# Side-chain recognition between a minibinder and a Rap1a domain protein

The target was a Rap1a immunity protein domain-containing protein from Alphaproteobacteria.

Target sequence: MRKTLIFTLAAMGLATVAAADSHMASGYSAKDLLQPCFDADNDARDGIFAEIECEQYMLGFVGALKAAGAMDGICLPEQNVADEVRWSYMRWIHESYTARTKLAAEDAVFGSLKDNFGCSN

Starting binder: DKKLEKIFKKFEKLMKKIAKLDINSDEYDEDMDKVGKIAFALAQRAKKVGAVEEIIKRAKKIPNGEKILKINLMRKPN

Here is the predicted structure of the unmutated complex.
């Protein structure tokens, strides 16, 4: 007696469409902001543009916080605010680079303001 | 100072490695965390032995070395 085994291989076509990366709802990250703040002191023309980009972001952010009444516990210097905030931001990021560069820029700046310009009262 | 030179060599080696990395890579971020520790130690030792100006001058020859050192000179001791 011969046993004849016939295997029929059904082609299972499961076309997995590789999901195109949905555009992440990513805003301007702390890493994105760090670049112009880091470059601002360069002597070339790109240093000037980086300075404007970083310092205008910082001044605009502070202005928005003041307008929203969200400056509780934050005491900024009376002068050179943009430059003081820029250096404190860079220092703050470099204290914990991986964790802090993953933040949205607004969360990172707010965190750096709270940590570096806390009111002494 | 032997300790200062040892820390500076580690800083130099790491910064030169980072200069070749993709800024968007995980390795870049991990190495930048190491830089934060090494550069802070370098800054603290340089202050202690009175060699800050010498070390800044030497760091100018390292990719982004001067600015990273200056950032870490502004950090307060724990």
């Amino acid at each position: 007696m011969r046993k004849t085994l016939i295997f029929t291989l059904a082609a299972m076509g499961l076309a997995t469409v590789a999901a195109a990366d949905s555009h992440m709802a990513s805003g301007y990250s702390a890493k994105d902001l760090l670049q112009p703040c880091f470059d601002a002191d360069n002597d070339a023309r790109d240093g000037i543009f980086a300075e404007i980009e970083c310092e205008q972001y910082m001044l605009g952010f502070v202005g928005a916080l003041k307008a929203a009444g969200a400056m509780d516990g934050i005491c900024l210097p009376e002068q050179n605010v943009a430059d003081e905030v820029r250096w404190s931001y860079m220092r703050w990021i470099h204290e914990s680079y991986t964790a802090r560069t993953k933040l949205a820029a607004e969360d990172a700046v707010f965190g750096s303001l709270k940590d570096n310009f806390g009111c002494s009262n | 100072d032997k300790k200062l030179e040892k820390i500076f060599k580690k800083f130099e080696k790491l910064m030169k490695k980072i200069a070749k990395l993709d800024i968007n890579s995980d390795e870049y971020d991990e190495d930048m965390d190491k830089v934060g520790k090494i550069a802070f130690a370098l800054a603290q030792r340089a202050k202690k032995v009175g060699a800050v100006e010498e070390i800044i001058k030497r760091a100018k020859k390292i990719p982004n070395g001067e600015k990273i050192l200056k950032i870490n000179l502004m950090r307060k001791p724990n």

All structures and binding effects described here were inferred by computation, not observed in experiments.

## The Tyr97, Arg91 and Phe38 contacts

The first trial, Y28S/R75Y, replaced binder Tyr28, which lay against target Tyr97, and Arg75, which lay against target Arg91 and Glu95. With these substitutions, recognition was predicted to deteriorate sharply. Ser28 made no lasting contact and Tyr75 kept only Arg91. Losing an aromatic partner for Tyr97, or a positive charge beside Glu95, could have been responsible.

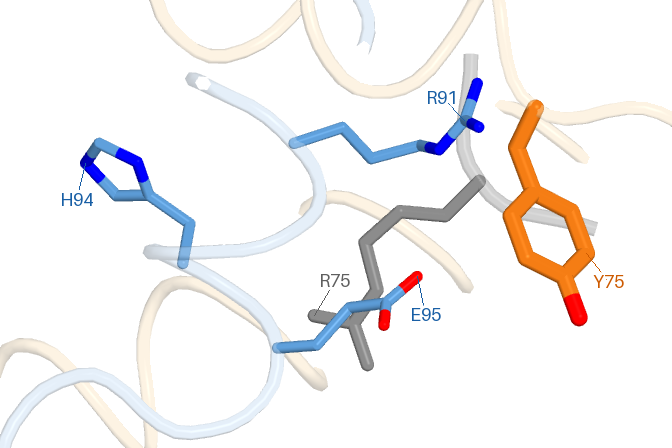
R75Y beside target Arg91, His94 and Glu95, with the old side chain gray, the new one orange and target residues blue. The close-ups each come from a single predicted structure, whose polar contacts are dashed; only those that persist from model to model count as bonds in the text.

E30K/K67R/I71M altered Glu30, which grazed target Thr98; Lys67, which touched Phe38 and hydrogen-bonded to its backbone; and Ile71, nestled among target Phe38, Trp87, Met90, Arg91 and His94. The model left the binder binding about as tightly as its parent, the best design so far, which was retained. Lys30 stayed peripheral, Met71 kept the same neighbors, and Arg67 added a salt bridge to target Asp41 without evident benefit.

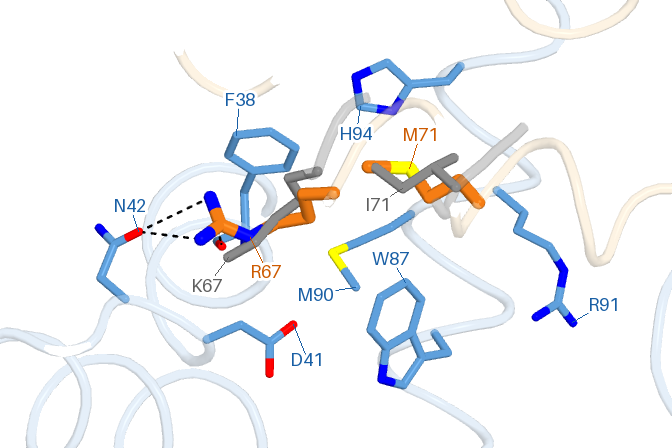
I71M and K67R with target Phe38, Asp41, Trp87, Met90, Arg91 and His94.

Y28D/D33M/K67L changed Tyr28 and Lys67 along with Asp33, which hydrogen-bonded to target Thr98 and the Tyr97–Thr98 backbone. The mutant was expected to bind far less avidly than the parent. No reliable binding geometry emerged, so the loss could not be traced to particular contacts.

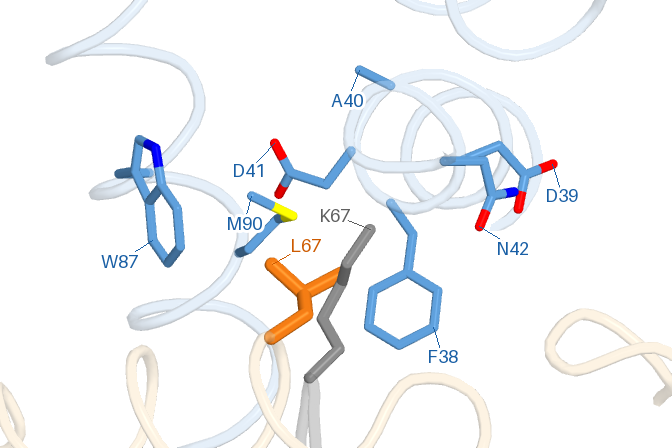
K67L near target Phe38, Asp41 and Trp87.

## The Tyr97–Thr98 backbone

D33E/K67R lengthened the binder side chains bonded to target Tyr97–Thr98 and Phe38, preserving their charges. Its assessed binding was about as strong as the parent's in the computation, and it was not adopted. Glu33 kept the hydrogen bonds, suggesting that either carboxylate could serve. Arg67 formed a salt bridge to target Asp39, while binder Asp29 lost a backbone hydrogen bond with Thr98.

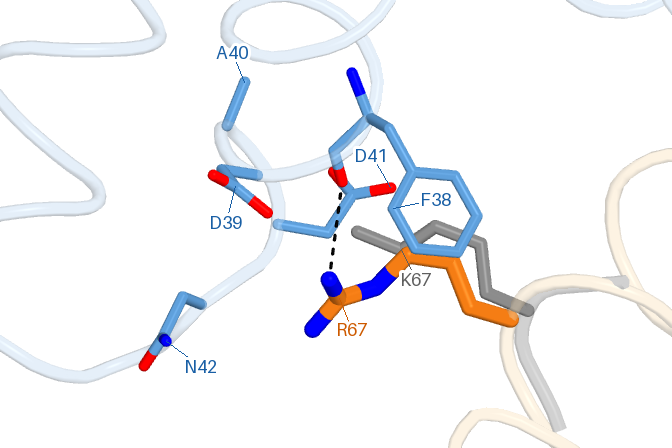
K67R beside target Phe38, Asp39 and Asp41.

D33L/I68L replaced the hydrogen-bonding Asp33 and Ile68, which touched target Phe38 and His94. Applied to the parent, it yielded a looser predicted binder. Leu33 covered target Ser96, Tyr97 and Thr98 but could not hydrogen-bond through its side chain, probably leaving polar groups unsatisfied. Leu68 also lost Phe38.

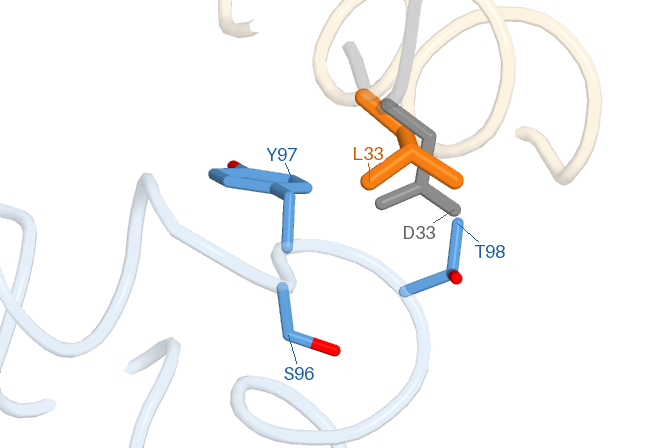
D33L against target Ser96, Tyr97 and Thr98.

D33A/I68V/R75I shortened the same two residues and Arg75, the neighbor of target Arg91 and Glu95. The computed hold on the target was looser than the parent's. Ala33 touched only Tyr97, Val68 only Phe38, and Ile75 merely brushed Trp87. Any of these reduced contacts might have contributed.

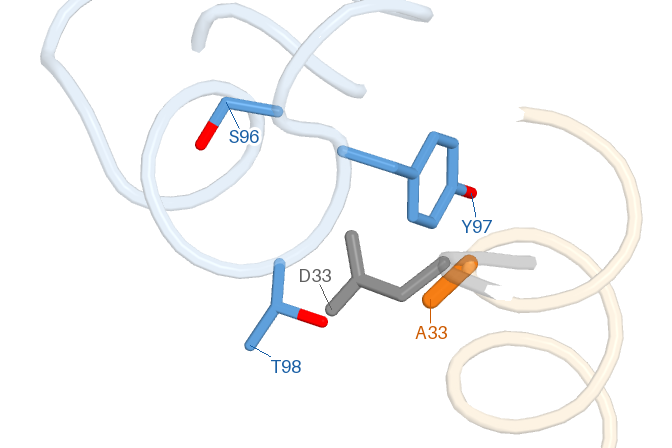
D33A beside target Ser96, Tyr97 and Thr98.

## Around Phe38 and His94

K67V/N72H replaced Lys67, at target Phe38, and Asn72, which had no persistent partner. With this pair, recognition was predicted to improve, and the variant became the parent. Val67 gave up the backbone hydrogen bond but lay against target Phe38 and Asp41, while His72 reached His94. Compact nonpolar packing and a new ring contact were both plausible, inseparable contributions.

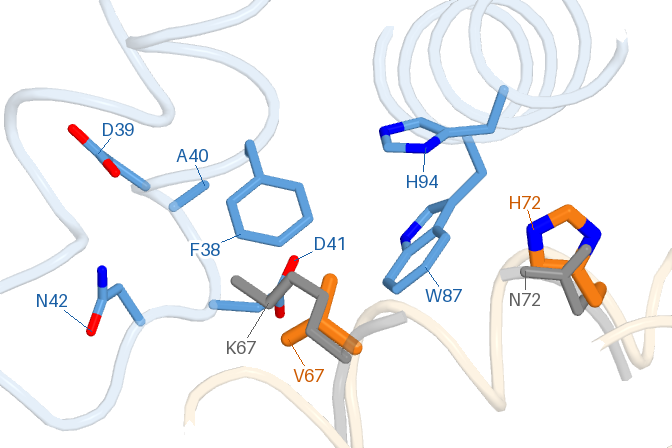
K67V and N72H with target Phe38, Asp41, Trp87 and His94.

M32H/H72V exchanged Met32, against target Tyr97, and His72, against target His94. These substitutions probably left the binder binding far less tightly, according to the model. His32 touched both target rings, but Val72 made only a backbone hydrogen bond with Arg91, and binder Ile71 also lost His94. Disturbed packing around His94, or a polar ring replacing methionine, may have been the cause.

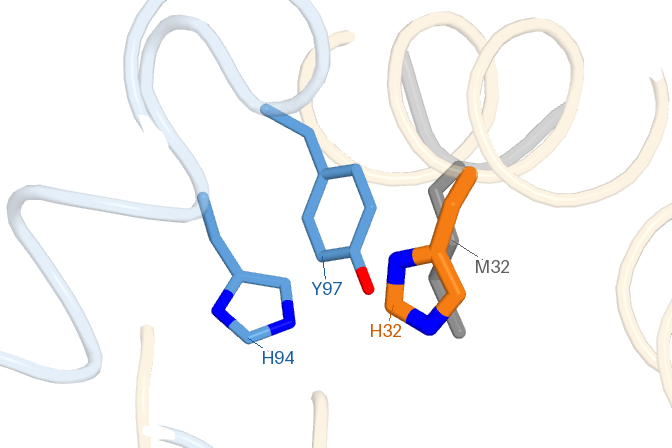
M32H beside target His94 and Tyr97.

D33R/R75E reversed the charges of Asp33, bonded to target Tyr97–Thr98, and Arg75, now salt-bridged to target Glu95. The mutant was expected to bind less avidly than the parent. Arg33 lost the hydrogen bonds, and Glu75 made only a backbone hydrogen bond with Arg91. Arginine probably could not replace a hydrogen-bond acceptor, and Glu75 may have been repelled by Glu95.

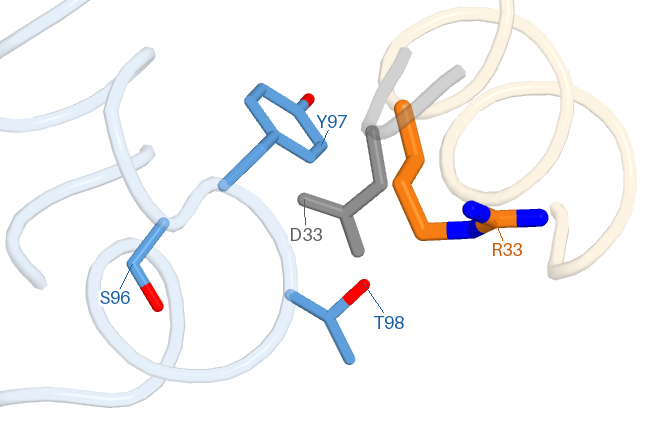
D33R near target Ser96, Tyr97 and Thr98.

## The rim and the Trp87 patch

Y28F/N64G trimmed Tyr28, against target Tyr97, and loop residue Asn64, against target Phe38. When binding was computed, the variant roughly matched the parent, which stayed in place. Phe28 retained the Tyr97 contact, suggesting that the hydroxyl was dispensable. Gly64 only skimmed Phe38 and Asn42, while binder Val67 reached target Trp87.

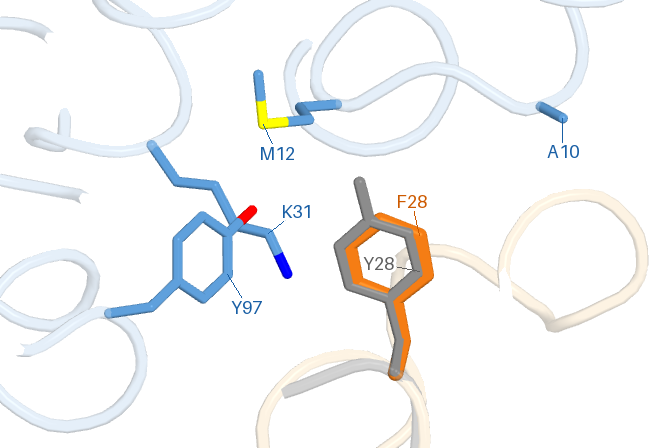
Y28F near target Lys31 and Tyr97, with the parent superposed on the variant's pose.

N24D/I71M changed Asn24, at the fringe of target Lys31, and Ile71, in the patch around target Trp87. It yielded a predicted binder equivalent to the parent and was set aside. Asp24 remained marginal and Met71 again kept all of isoleucine's partners, so this patch seemed to accept either hydrophobic shape.

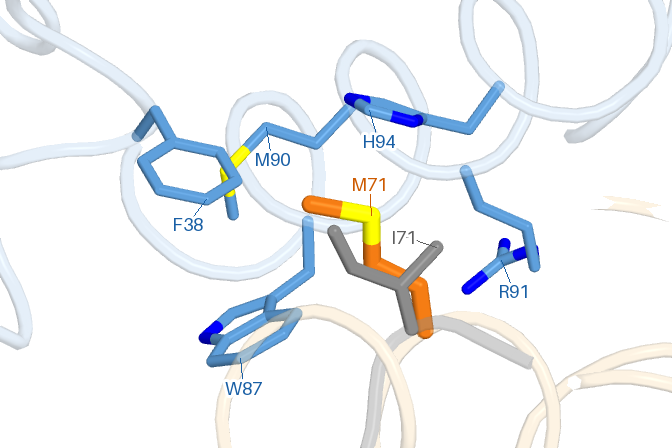
I71M among target Phe38, Trp87, Met90, Arg91 and His94.

Y28M/K70R replaced Tyr28, on target Tyr97, and Lys70, on target Trp87. It left the modelled hold looser than the parent's. Arg70 maintained its contact, but Met28 found no stable partner and binder Met74 lost Trp87. The missing ring or rearranged packing at Trp87 could have accounted for the decline.

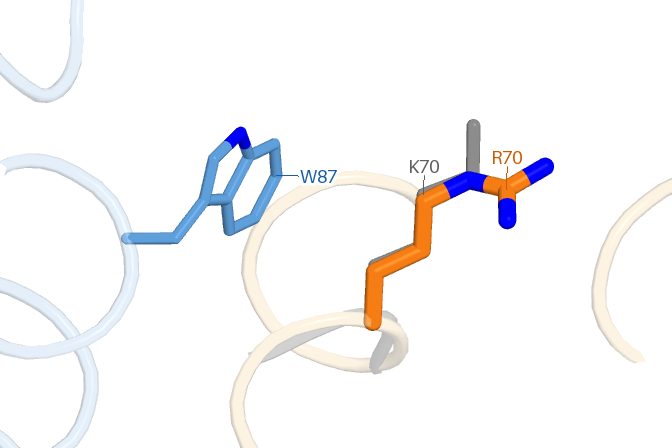
K70R beside target Trp87.

I23A/Y28R/I71L involved Ile23, which made a backbone hydrogen bond with target Lys31; Tyr28, on Tyr97; and Ile71, in the Trp87 patch. With these changes, recognition was predicted to deteriorate. Ala23 kept the bond, but Arg28 scarcely reached Tyr97 and Leu71 lost target Phe38. Thinner packing against these rings was a possible explanation.

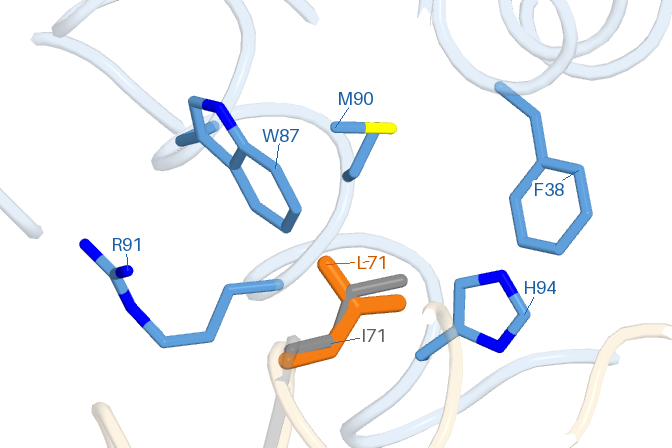
I71L among target Phe38, Trp87, Met90, Arg91 and His94.

## His94 and the flanking loops

D33E/G36D/A41E changed Asp33, bonded to target Tyr97–Thr98; Gly36, which hardly reached target His94; and Ala41, which had no regular partner. In the model, it probably left the binder binding more tightly, and it became the parent. Glu33 bonded to Thr98, Asp36 touched and hydrogen-bonded to His94, and Glu41 stayed out of contact. The new His94 bond was the likeliest contributor, though it was not tested alone. Binder Tyr28 lost Tyr97, so that contact was apparently not essential here.

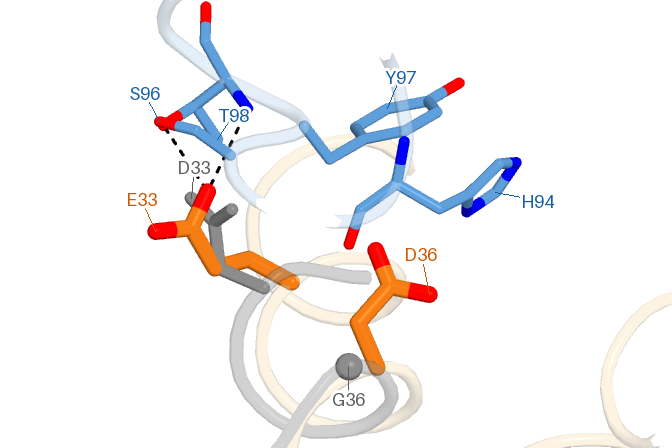
D33E and G36D with target His94, Ser96, Tyr97 and Thr98.

A59G/N64G removed the side chains of Ala59, in the third helix without a lasting target contact, and Asn64, against target Phe38. The mutant was expected to bind more avidly than the parent and was carried forward. Gly59 made no steady contact and Gly64 only brushed Phe38 and Asn42. The contacts did not explain the gain, and N64G had shown no benefit alongside Y28F.

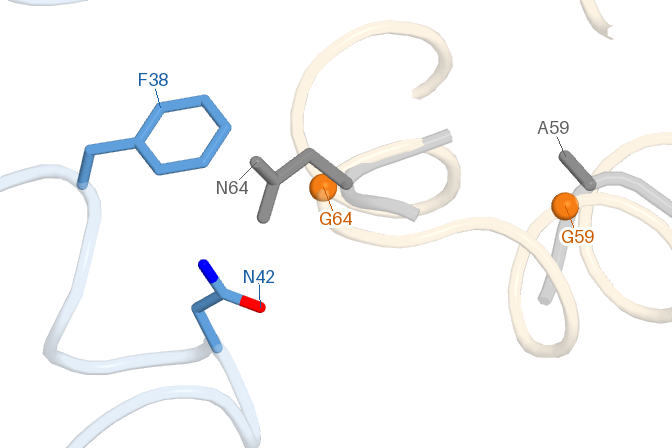
N64G and A59G with target Phe38 and Asn42.

N24Y/D29I/I68W replaced Asn24, marginal to target Lys31; Asp29, which salt-bridged to Lys31 and touched Tyr97; and Ile68, against target Phe38. Computed binding was far weaker than the parent's, and the variant could not be placed reliably on the target. Loss of the salt bridge or crowding by tryptophan were possible but unconfirmed causes.

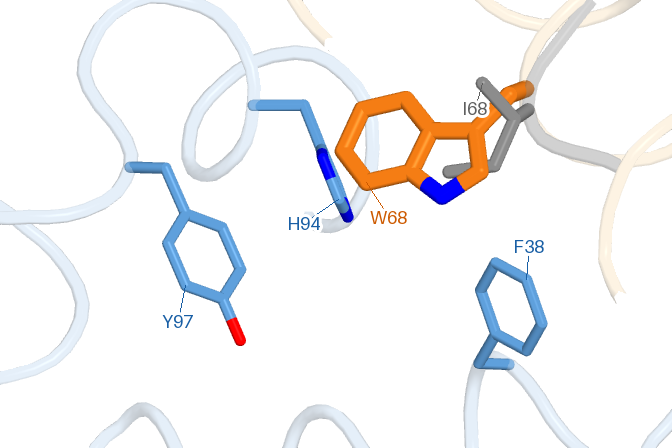
I68W near target Phe38, His94 and Tyr97, with the variant superposed on the parent's pose.

N24Q/D36L changed the peripheral Asn24 and Asp36, the hydrogen-bond partner of target His94. It yielded a much looser predicted binder. Gln24 stayed marginal. Leu36 touched His94 and Tyr97 without the hydrogen bond, while binder His72 lost His94 and Ile71 lost Trp87. Nonpolar bulk at position 36 probably both removed a polar partner and disturbed neighboring packing.

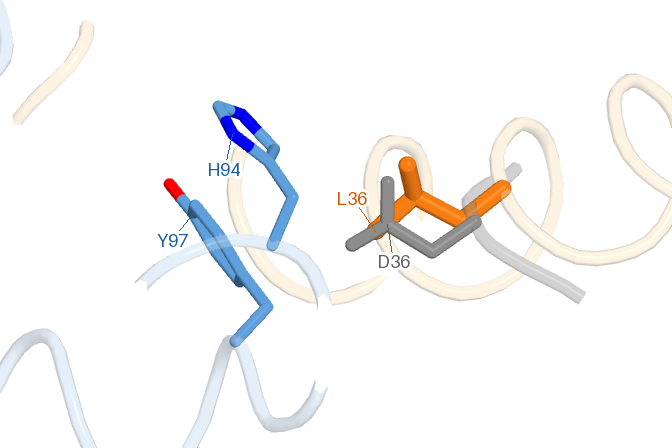
D36L against target His94 and Tyr97.

## What the target surface favored

The best design carried D33E/G36D/A41E/A59G/N64G/K67V/N72H. It had a confidently modelled interface and was predicted to bind far better than the starting binder.

Final binder: DKKLEKIFKKFEKLMKKIAKLDINSDEYDEDMEKVDKIAFELAQRAKKVGAVEEIIKRGKKIPGGEVILKIHLMRKPN

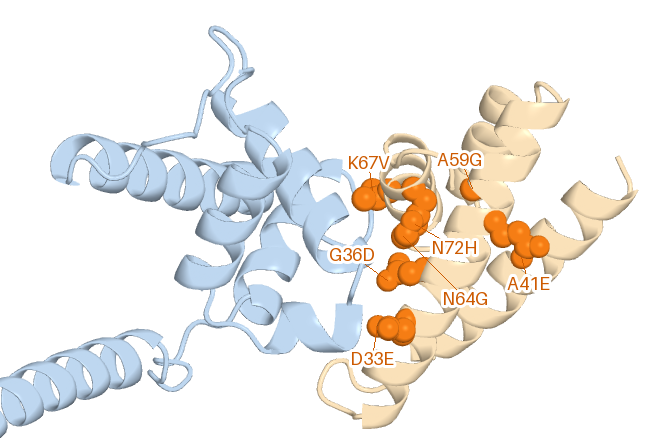
The final complex, with the target pale blue, the binder pale orange and side chains that differ from the start as orange spheres.

Because substitutions came in groups, preferences at single positions remained inferences. On the binder's second helix, the predictions favored carboxylates: Asp29 opposite target Lys31, aspartate or glutamate at 33 for Thr98, and Asp36 for His94. Met32 supplied nonpolar contact with target His94 and Tyr97.

On the fourth helix, they favored compact hydrophobic residues facing the target's Phe38–Trp87–Met90 surface: Val67, Ile68, and isoleucine or methionine at 71. Binder Lys70 and Met74 covered Trp87, His72 met His94, and Arg75 in the following loop lay along Arg91 and Glu95.

The predictions disfavored variants with nonpolar or basic residues at 33, leucine at 36, a nonaromatic residue at 28, or replacements for Asp29, Met32, Ile68, His72 or Arg75. Extra salt bridges from position 67 brought no predicted gain. Overall, they favored carboxylates for the target's hydrogen-bond donors and closely fitted side chains for its aromatic rings.